The starting design was a 92-residue minibinder directed against a glutathione transferase from Panaeolus cyanescens.

Target sequence: MVLKLYGSLTAAVMRVYCILLEKNVPFELIPVDLRKGENRTPEYLAKQPFGQIPCIDDDGFVLFESRAICHYIATKYAHQGPDLIPQDLEKNALYQQWASVEAFQFETKAVGVVTEAFYKPVFWGQEKNQTLYDEHLDKLGKTLDVYETVLSKQKYLVGDELTMVDLNHLPYAMLLGARGGTNIMQDESRPNVVRWFNELSSRDSWKAVLAKLAEQQQ

Starting design: GNFLDGSSLTPAEKEALLQQLRQLLGNYYDDDGISRMTDEQRRQMIRNYYDKLRAANPGLSPLDAAAVIAEFFGLDPNDPDDEAFLRELMRR

Here is the predicted structure of the unmutated complex.
Amino acid sequence: MVLKLYGSLTAAVMRVYCILLEKNVPFELIPVDLRKGENRTPEYLAKQPFGQIPCIDDDGFVLFESRAICHYIATKYAHQGPDLIPQDLEKNALYQQWASVEAFQFETKAVGVVTEAFYKPVFWGQEKNQTLYDEHLDKLGKTLDVYETVLSKQKYLVGDELTMVDLNHLPYAMLLGARGGTNIMQDESRPNVVRWFNELSSRDSWKAVLAKLAEQQQ
Amino acid sequence: GNFLDGSSLTPAEKEALLQQLRQLLGNYYDDDGISRMTDEQRRQMIRNYYDKLRAANPGLSPLDAAAVIAEFFGLDPNDPDDEAFLRELMRR
Repeated sequence: MVLKLYGSLTAAVMRVYCILLEKNVPFELIPVDLRKGENRTPEYLAKQPFGQIPCIDDDGFVLFESRAICHYIATKYAHQGPDLIPQDLEKNALYQQWASVEAFQFETKAVGVVTEAFYKPVFWGQEKNQTLYDEHLDKLGKTLDVYETVLSKQKYLVGDELTMVDLNHLPYAMLLGARGGTNIMQDESRPNVVRWFNELSSRDSWKAVLAKLAEQQQ
Repeated sequence: GNFLDGSSLTPAEKEALLQQLRQLLGNYYDDDGISRMTDEQRRQMIRNYYDKLRAANPGLSPLDAAAVIAEFFGLDPNDPDDEAFLRELMRR
């Protein structure tokens, strides 16, 4: 049976889609129409009780939280595609450290930038708060200064081998440029962040995510 | 029936207005902003697009606009909360 991915290509769904492609996993994308509130129906809430996307159904095993889904996929299919989860105790601990950093130090601030620049004015009819936007952007810059120091010493966040935490940055890193009104991920004062983001963005898996996103816009 | 049955739009007129709403929403990616909305944030988005639809179509009645909005955003006029919200929109 083919794994079912429920959602539409939002940041969290793109994260899972990317990992499925990296691991060469066959799957079916099952649309959930956010505009019509399909994520709030009793049927969908039985799968994802917060009314968010994505969730998966893997032969009756239902799982939500995009980062947990990515970990499940990378573990189940560890023997195909790139190794994305380090097995060594200390490397795995660093991997978990960087997973927390991605979620709580990077994405929270990136979401704040995109919220002020895009979600508020475009969807919610609210004015951008420039002071709050600048604050999120400044804090994100400080997070990226930490990344720059680490990436000056090693190719990826955990070491010299790609892990899933690197790839998990791609959706909001892209949205900062596409929706956030900022070139912060391409700021040449952080040349190793620029190198790192450009290498990740150039992967065939991410290009295919963007091609699928462009196709759904037609 | 429901109170939106009083809408005067033909199917062709409704489809033209639905297409206009698709254009107003644009060719945006489905963003986490929509997925992560609270119920109140979703209502605010719907108010925004109701206002945009009415501004783009000055002769469109509140009832006709509400009917198009209900179909576009999947609001059920038989659900008490959605009915109350649709009636709120019509008072704008």

All structures and binding outcomes described here came from computation rather than experiment. The binder met the target mainly through the loop at positions 28–31, helix 2 and helix 3. Binder Asp31 formed a salt bridge with target Arg179, and binder Asp32 hydrogen-bonded to the target's Thr10–Ala12 segment. Hydrophobic binder side chains gathered around target Phe123 and Trp124, while helix 4 rested against target Arg35.

## Candidate 1: F73Q

F73Q was evaluated for its effect on binding, and the prediction was unfavorable. In helix 4, binder Phe73 had packed against target Arg35, which glutamine only grazed. The neighboring binder Phe72 also lost its backbone hydrogen bond to that arginine, suggesting that the ring helped seat this helix.

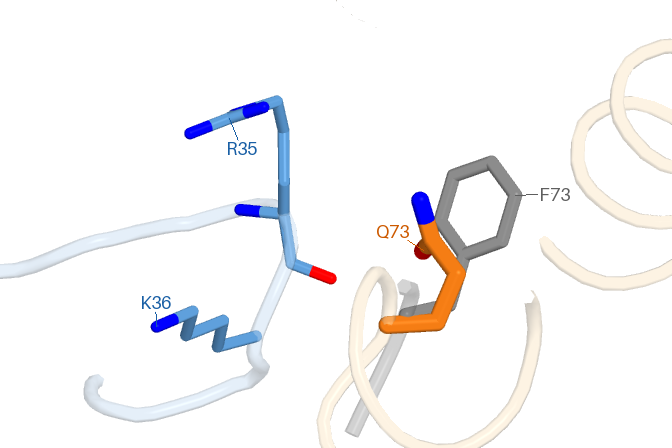
F73Q beside target Arg35 and Lys36, with the old side chain gray, the new one orange and target residues blue. In every panel, a dashed line is a polar contact in that particular model; the text goes by what most predictions agree on, which may be fewer bonds.

## Candidate 2: D30Q

Relative to the starting design, D30Q was predicted to bind better, and it became the current lead. Binder Gln30 lay against target Arg179 and Leu213, and the backbone hydrogen bond with target Thr10 passed from binder position 30 to Tyr29. This loop rearrangement may have outweighed binder Tyr28's lost packing against target Phe118 and Val122.

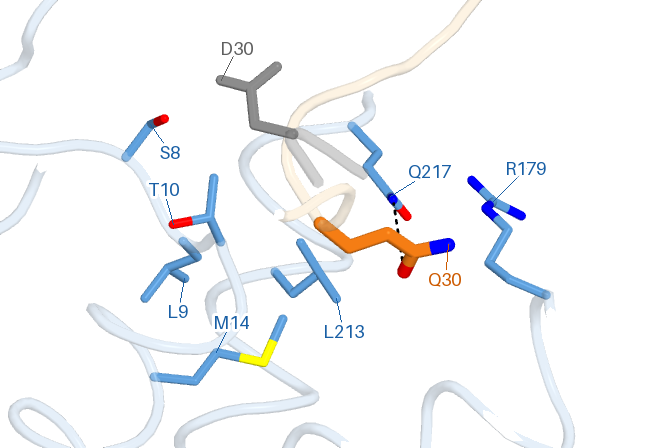
D30Q with target Thr10, Arg179 and Leu213.

## Candidate 3: Y29E/N48H/N78D

Y29E/N48H/N78D appeared beneficial to modelled binding and was carried forward. Binder Glu29 traded the tyrosine's contacts with target Ser8, Thr10 and Gln216 for a salt bridge with target Arg35. Binder His48 stayed against target Trp124 and Gly125 without the asparagine's hydrogen bonds, and binder Asp78 made no stable contact. Binder Tyr28 regained target Phe118, while binder Gln30 now hydrogen-bonded to target Ser8, Asp33 and Leu34. The new charge pair was a plausible contributor, but no replacement was tested alone.

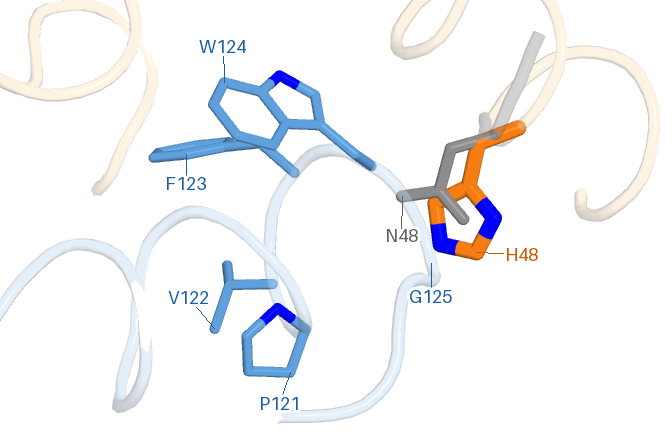
N48H with target Val122, Phe123, Trp124 and Gly125.

## Candidate 4: D31W

For D31W, predicted affinity was sharply down. Tryptophan in the binder loop packed against target Phe118 and Arg179 but could not reproduce the aspartate's salt bridge to that arginine. Added bulk was apparently a poor substitute for charge.

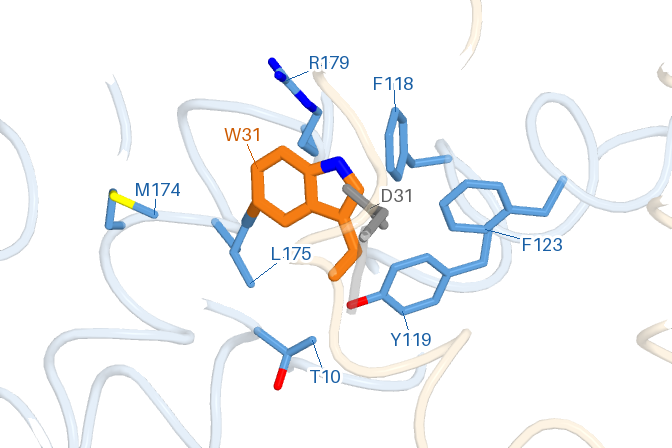
D31W with target Phe118, Phe123 and Arg179.

## Candidate 5: Y28F/Q30D/M37F

On evaluation, Y28F/Q30D/M37F received an unfavorable binding prediction. Binder Phe28 kept target Phe123 but lost Phe118, Val122 and Arg179. Binder Asp30 paired with that arginine and gave up the glutamine's hydrogen bonds, while binder Phe37 preserved packing against target Phe123 and Trp124. The losses lay mostly in and beside the binder's 28–31 loop, although no single replacement could be blamed.

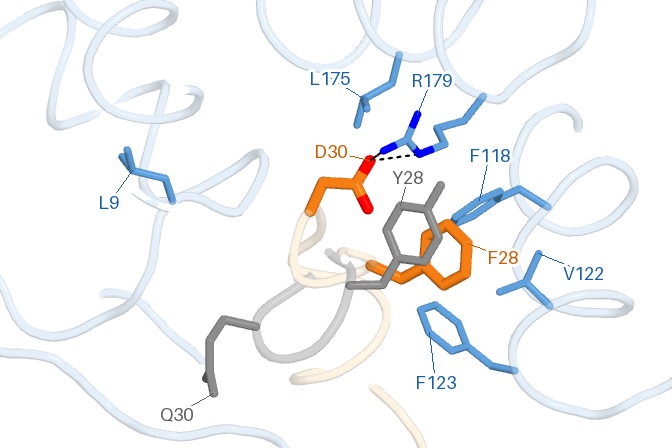
Q30D and Y28F near target Phe118, Phe123 and Arg179, with the old binder overlaid on the new pose.

## Candidate 6: D32S

Compared with the current lead, D32S was expected to bind worse. At the start of helix 2, binder Asp32 had hydrogen-bonded to target Tyr119, Tyr172 and the Ala11 backbone. Serine made a backbone bond to target Ala11 but engaged neither tyrosine, and the pose shifted. The small, neutral side chain probably fitted this polar site less well.

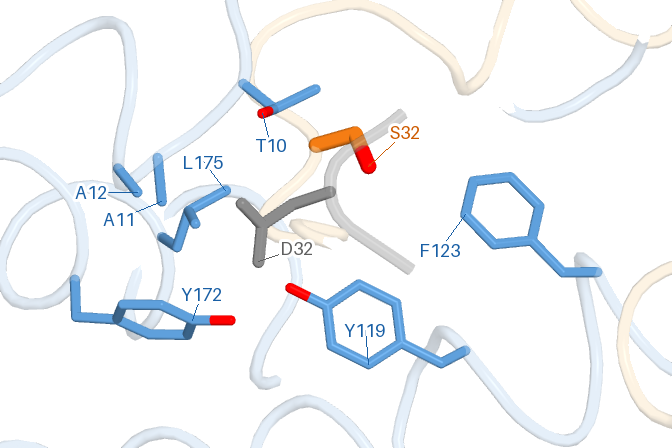
D32S with target Ala11, Tyr119 and Tyr172.

## Candidate 7: D31T

D31T appeared strongly detrimental to computed binding. Binder Thr31 still touched target Phe123, but the salt bridge with target Arg179 was gone. Because threonine is close to aspartate in size, the result pointed to charge.

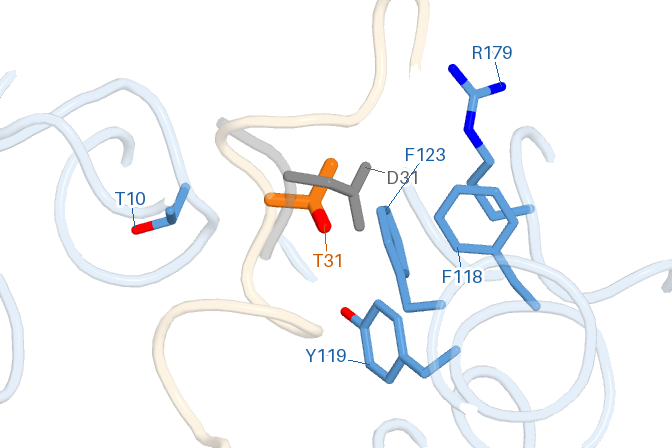
D31T with target Phe123 and Arg179.

## Candidate 8: N27D/E29F/Q30D

Predicted affinity fell steeply with N27D/E29F/Q30D. Binder Asp27 drew away from target Gln217, and binder Phe29 lay against target Leu213 instead of pairing with Arg35. Binder Asp30 bonded to target Ser8 but no longer to Asp33 or Leu34. Disruption of the loop's polar contacts was a likely cause, though the individual effects were not separated.

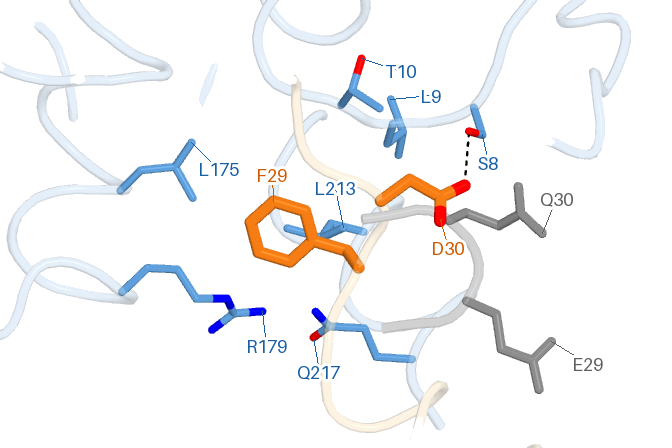
Q30D and E29F with target Ser8, Leu213 and Gln217.

## Candidate 9: Q30N/E71D/F73Y

Q30N/E71D/F73Y was assessed, and its predicted effect on binding was unfavorable. The shorter binder Asn30 kept the hydrogen bond to the target Leu34 backbone but lost those to Ser8 and Asp33. In helix 4, binder Asp71 gained a salt bridge with target Lys36, and binder Tyr73 remained against target Arg35. The added charge pair apparently did not offset the other changes.

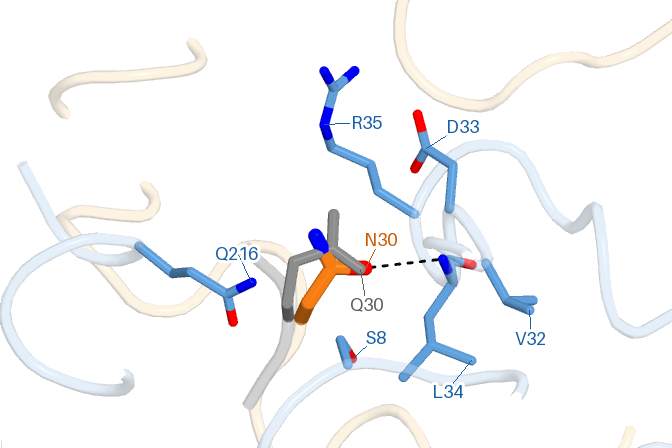
Q30N with target Ser8, Asp33 and Leu34.

## Candidate 10: Q30M

Relative to the current lead, Q30M was predicted to bind less well. Lacking an amide, binder Met30 turned toward target Leu175, Arg179 and Leu213, and binder Tyr28 lost contact with target Phe118 and Arg179. Hydrophobic packing seemed not to repay the loss of the glutamine's hydrogen bonds.

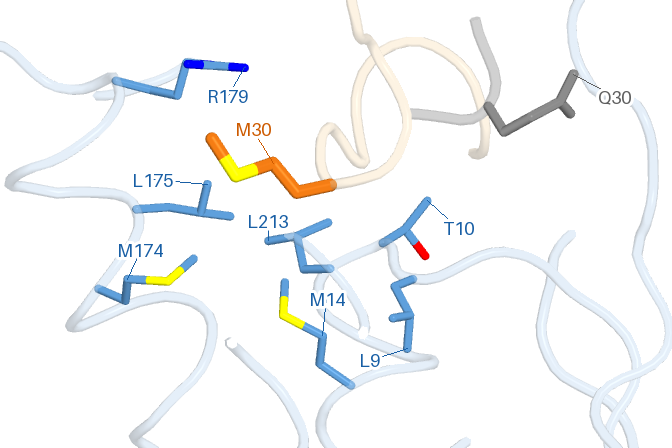
Q30M near target Leu175, Arg179 and Leu213, with the old binder overlaid on the new pose.

## Candidate 11: L25F/D32E/F72Q

L25F/D32E/F72Q appeared highly damaging to modelled binding. Binder Phe25 lost the leucine's contact with target Phe123, and binder Gln72 scarcely reached target Arg35. Binder Glu32 kept the aspartate's charge but none of its hydrogen bonds, and the pose moved. Glutamate may have been too long for the site, although the accompanying replacements left this uncertain.

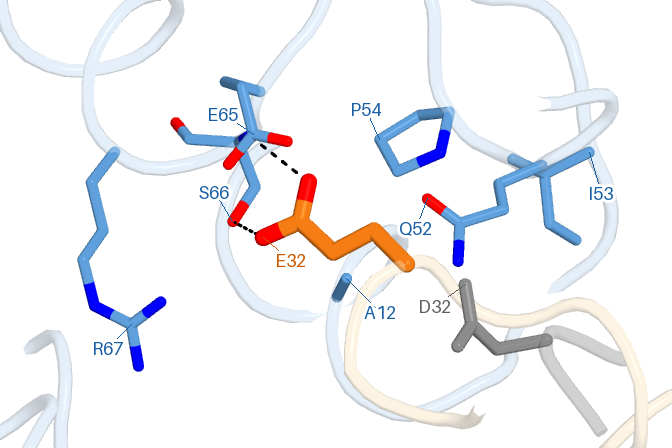
D32E near target Ala12, Gln52 and Ile53, with the old binder overlaid on the new pose.

## Candidate 12: R42K

With R42K, computed affinity was down. From helix 3, binder Arg42 had hydrogen-bonded to the backbone of target Leu34 and Arg35, a stretch that lysine merely brushed. Since charge was conserved, the branched hydrogen-bond donors of the guanidinium group probably mattered.

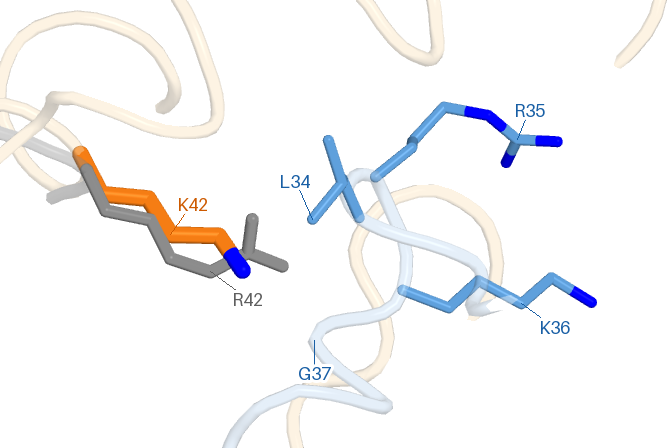
R42K with target Leu34, Arg35, Lys36 and Gly37.

## Candidate 13: Y28V

Y28V was evaluated, and the binding prediction was unfavorable. Binder Tyr28 had spanned target Phe118, Val122, Phe123 and Arg179, whereas valine reached only Phe123. Binder Gln30 also lost its hold on target Asp33. A short, branched side chain seemed unable to cover this broad patch.

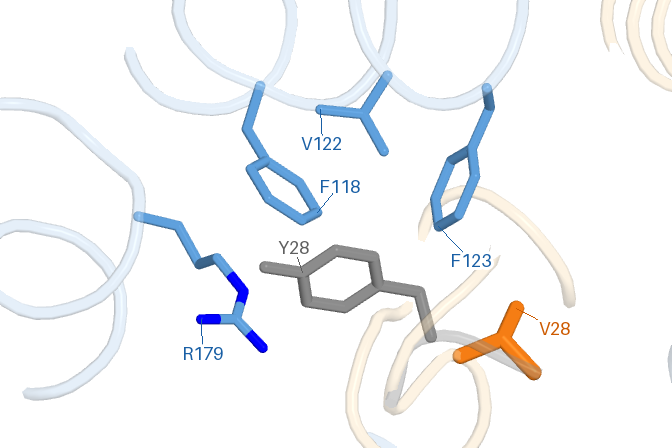
Y28V with target Phe118, Val122, Phe123 and Arg179.

## Candidate 14: D31S

Against the current lead, D31S was expected to bind far worse. Binder Ser31 retained contact with target Phe123 but could not form the salt bridge with Arg179. Large, medium and small neutral residues had now all fared badly here, supporting a need for the negative charge.

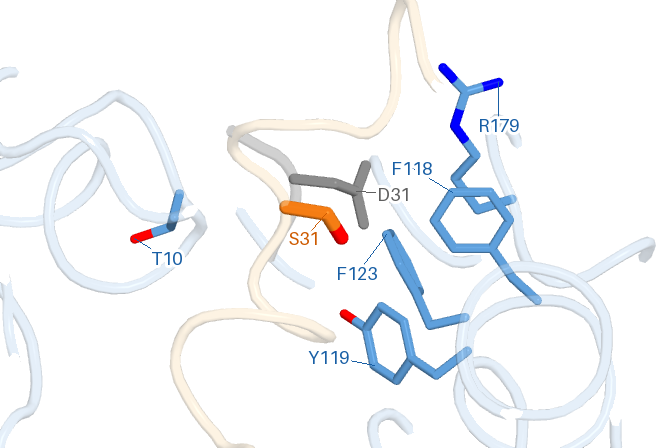
D31S with target Phe123 and Arg179.

## Candidate 15: Y49Q

Y49Q appeared detrimental to predicted binding. Binder Tyr49 had reached from helix 3 to hydrogen-bond with the target Val122 backbone. Glutamine can also donate hydrogen bonds, but it made only marginal contact, presumably because of its shorter reach.

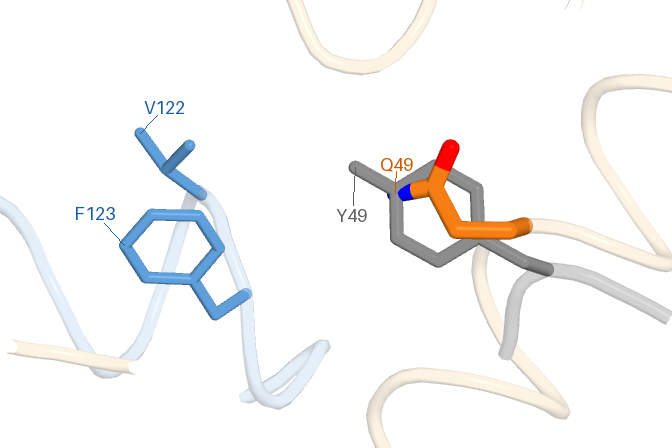
Y49Q with target Val122 and Phe123.

## Candidate 16: M37F

Predicted affinity rose with M37F, which was kept in the current lead. Binder Phe37 retained packing against target Phe123 and Trp124, added Tyr119, and made a backbone hydrogen bond to target Arg40. A ring probably suited this aromatic patch, even though binder Asp32 lost its bonds to target Tyr119 and Tyr172. The result suggested that the penalty in candidate 5 arose from Y28F, Q30D or both.

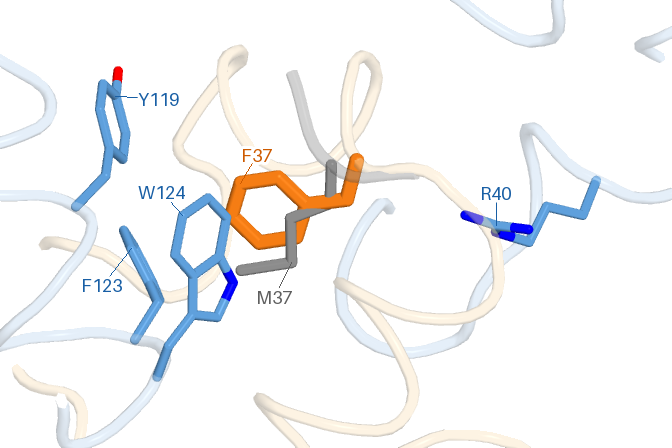
M37F with target Arg40, Tyr119, Phe123 and Trp124.

## Candidate 17: G33M

G33M received a favorable binding prediction and was carried forward. In helix 2, binder Gly33 had hardly contacted target Tyr119, and methionine supplied a flexible, nonpolar side chain that lay against the ring. This apparently outweighed the contacts that binder Asp31 and Phe37 lost with the same tyrosine.

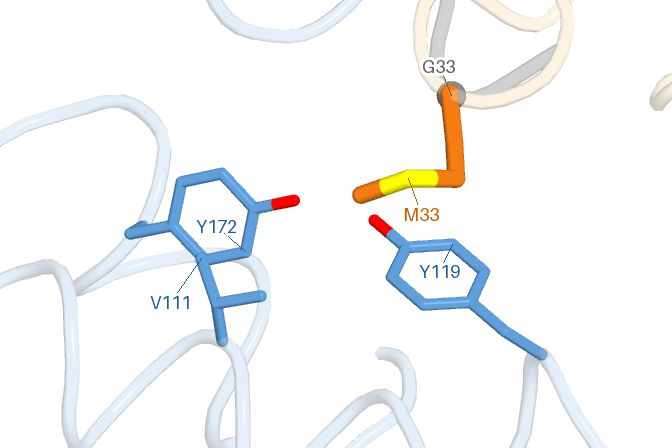
G33M with target Val111, Tyr119 and Tyr172.

## Candidate 18: R36Q

Relative to the current lead, R36Q was predicted to bind much worse. Binder Arg36 in helix 2 had hydrogen-bonded to target Gln52 and the Ile53 backbone. Glutamine kept only the packing against target Gln52, and the binder shifted, suggesting that the long arginine helped fix its orientation.

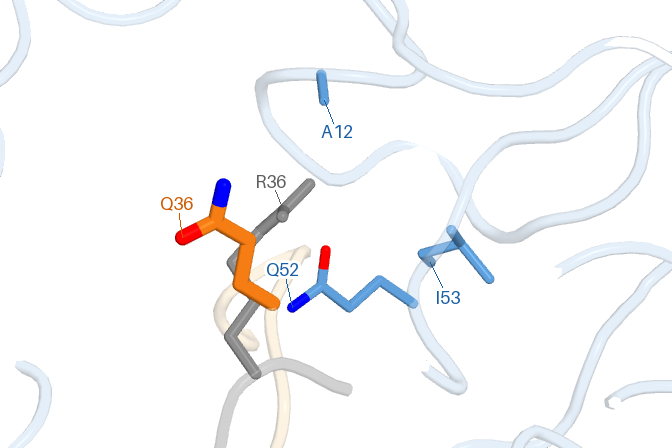
R36Q with target Ala12, Gln52 and Ile53.

## Final design and target preferences

The best design was candidate 17, which carried Y29E/D30Q/G33M/M37F/N48H/N78D. It was predicted to bind far better than the starting design, with a confidently modelled interface.

Final design: GNFLDGSSLTPAEKEALLQQLRQLLGNYEQDDMISRFTDEQRRQMIRHYYDKLRAANPGLSPLDAAAVIAEFFGLDPDDPDDEAFLRELMRR

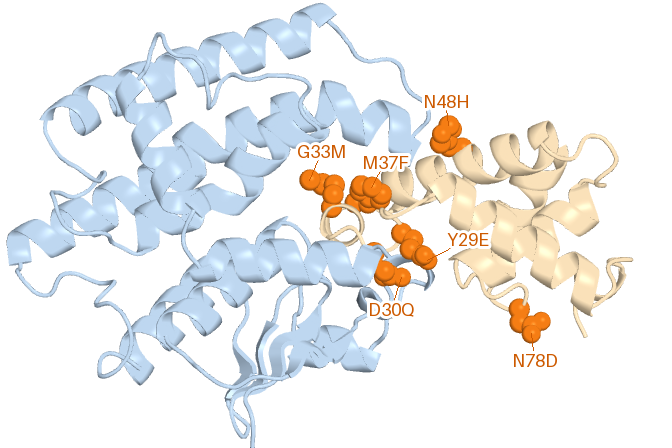
The final complex, with the target pale blue, the binder pale orange and side chains that differ from the start as orange spheres.

The predictions most strongly favored keeping binder Asp31 opposite target Arg179 and binder Arg36 against target Gln52 and Ile53. Nearby, they preferred a broad aromatic tyrosine at binder position 28, glutamine at 30 and aspartate at 32. Glutamate at binder position 29, facing target Arg35, was supported only by combined replacements. The target's Tyr119, Phe123 and Trp124 patch favored nonpolar cover from binder Met33 and Phe37. Toward the edges, binder Arg42 and Tyr49 supplied long hydrogen-bond donors to the target backbone, and binder Phe73 supplied a ring against target Arg35.

The predictions disfavored neutralizing binder position 31, removing interface rings, and altering the reach of established hydrogen-bonding side chains, even through a replacement as conservative as R42K.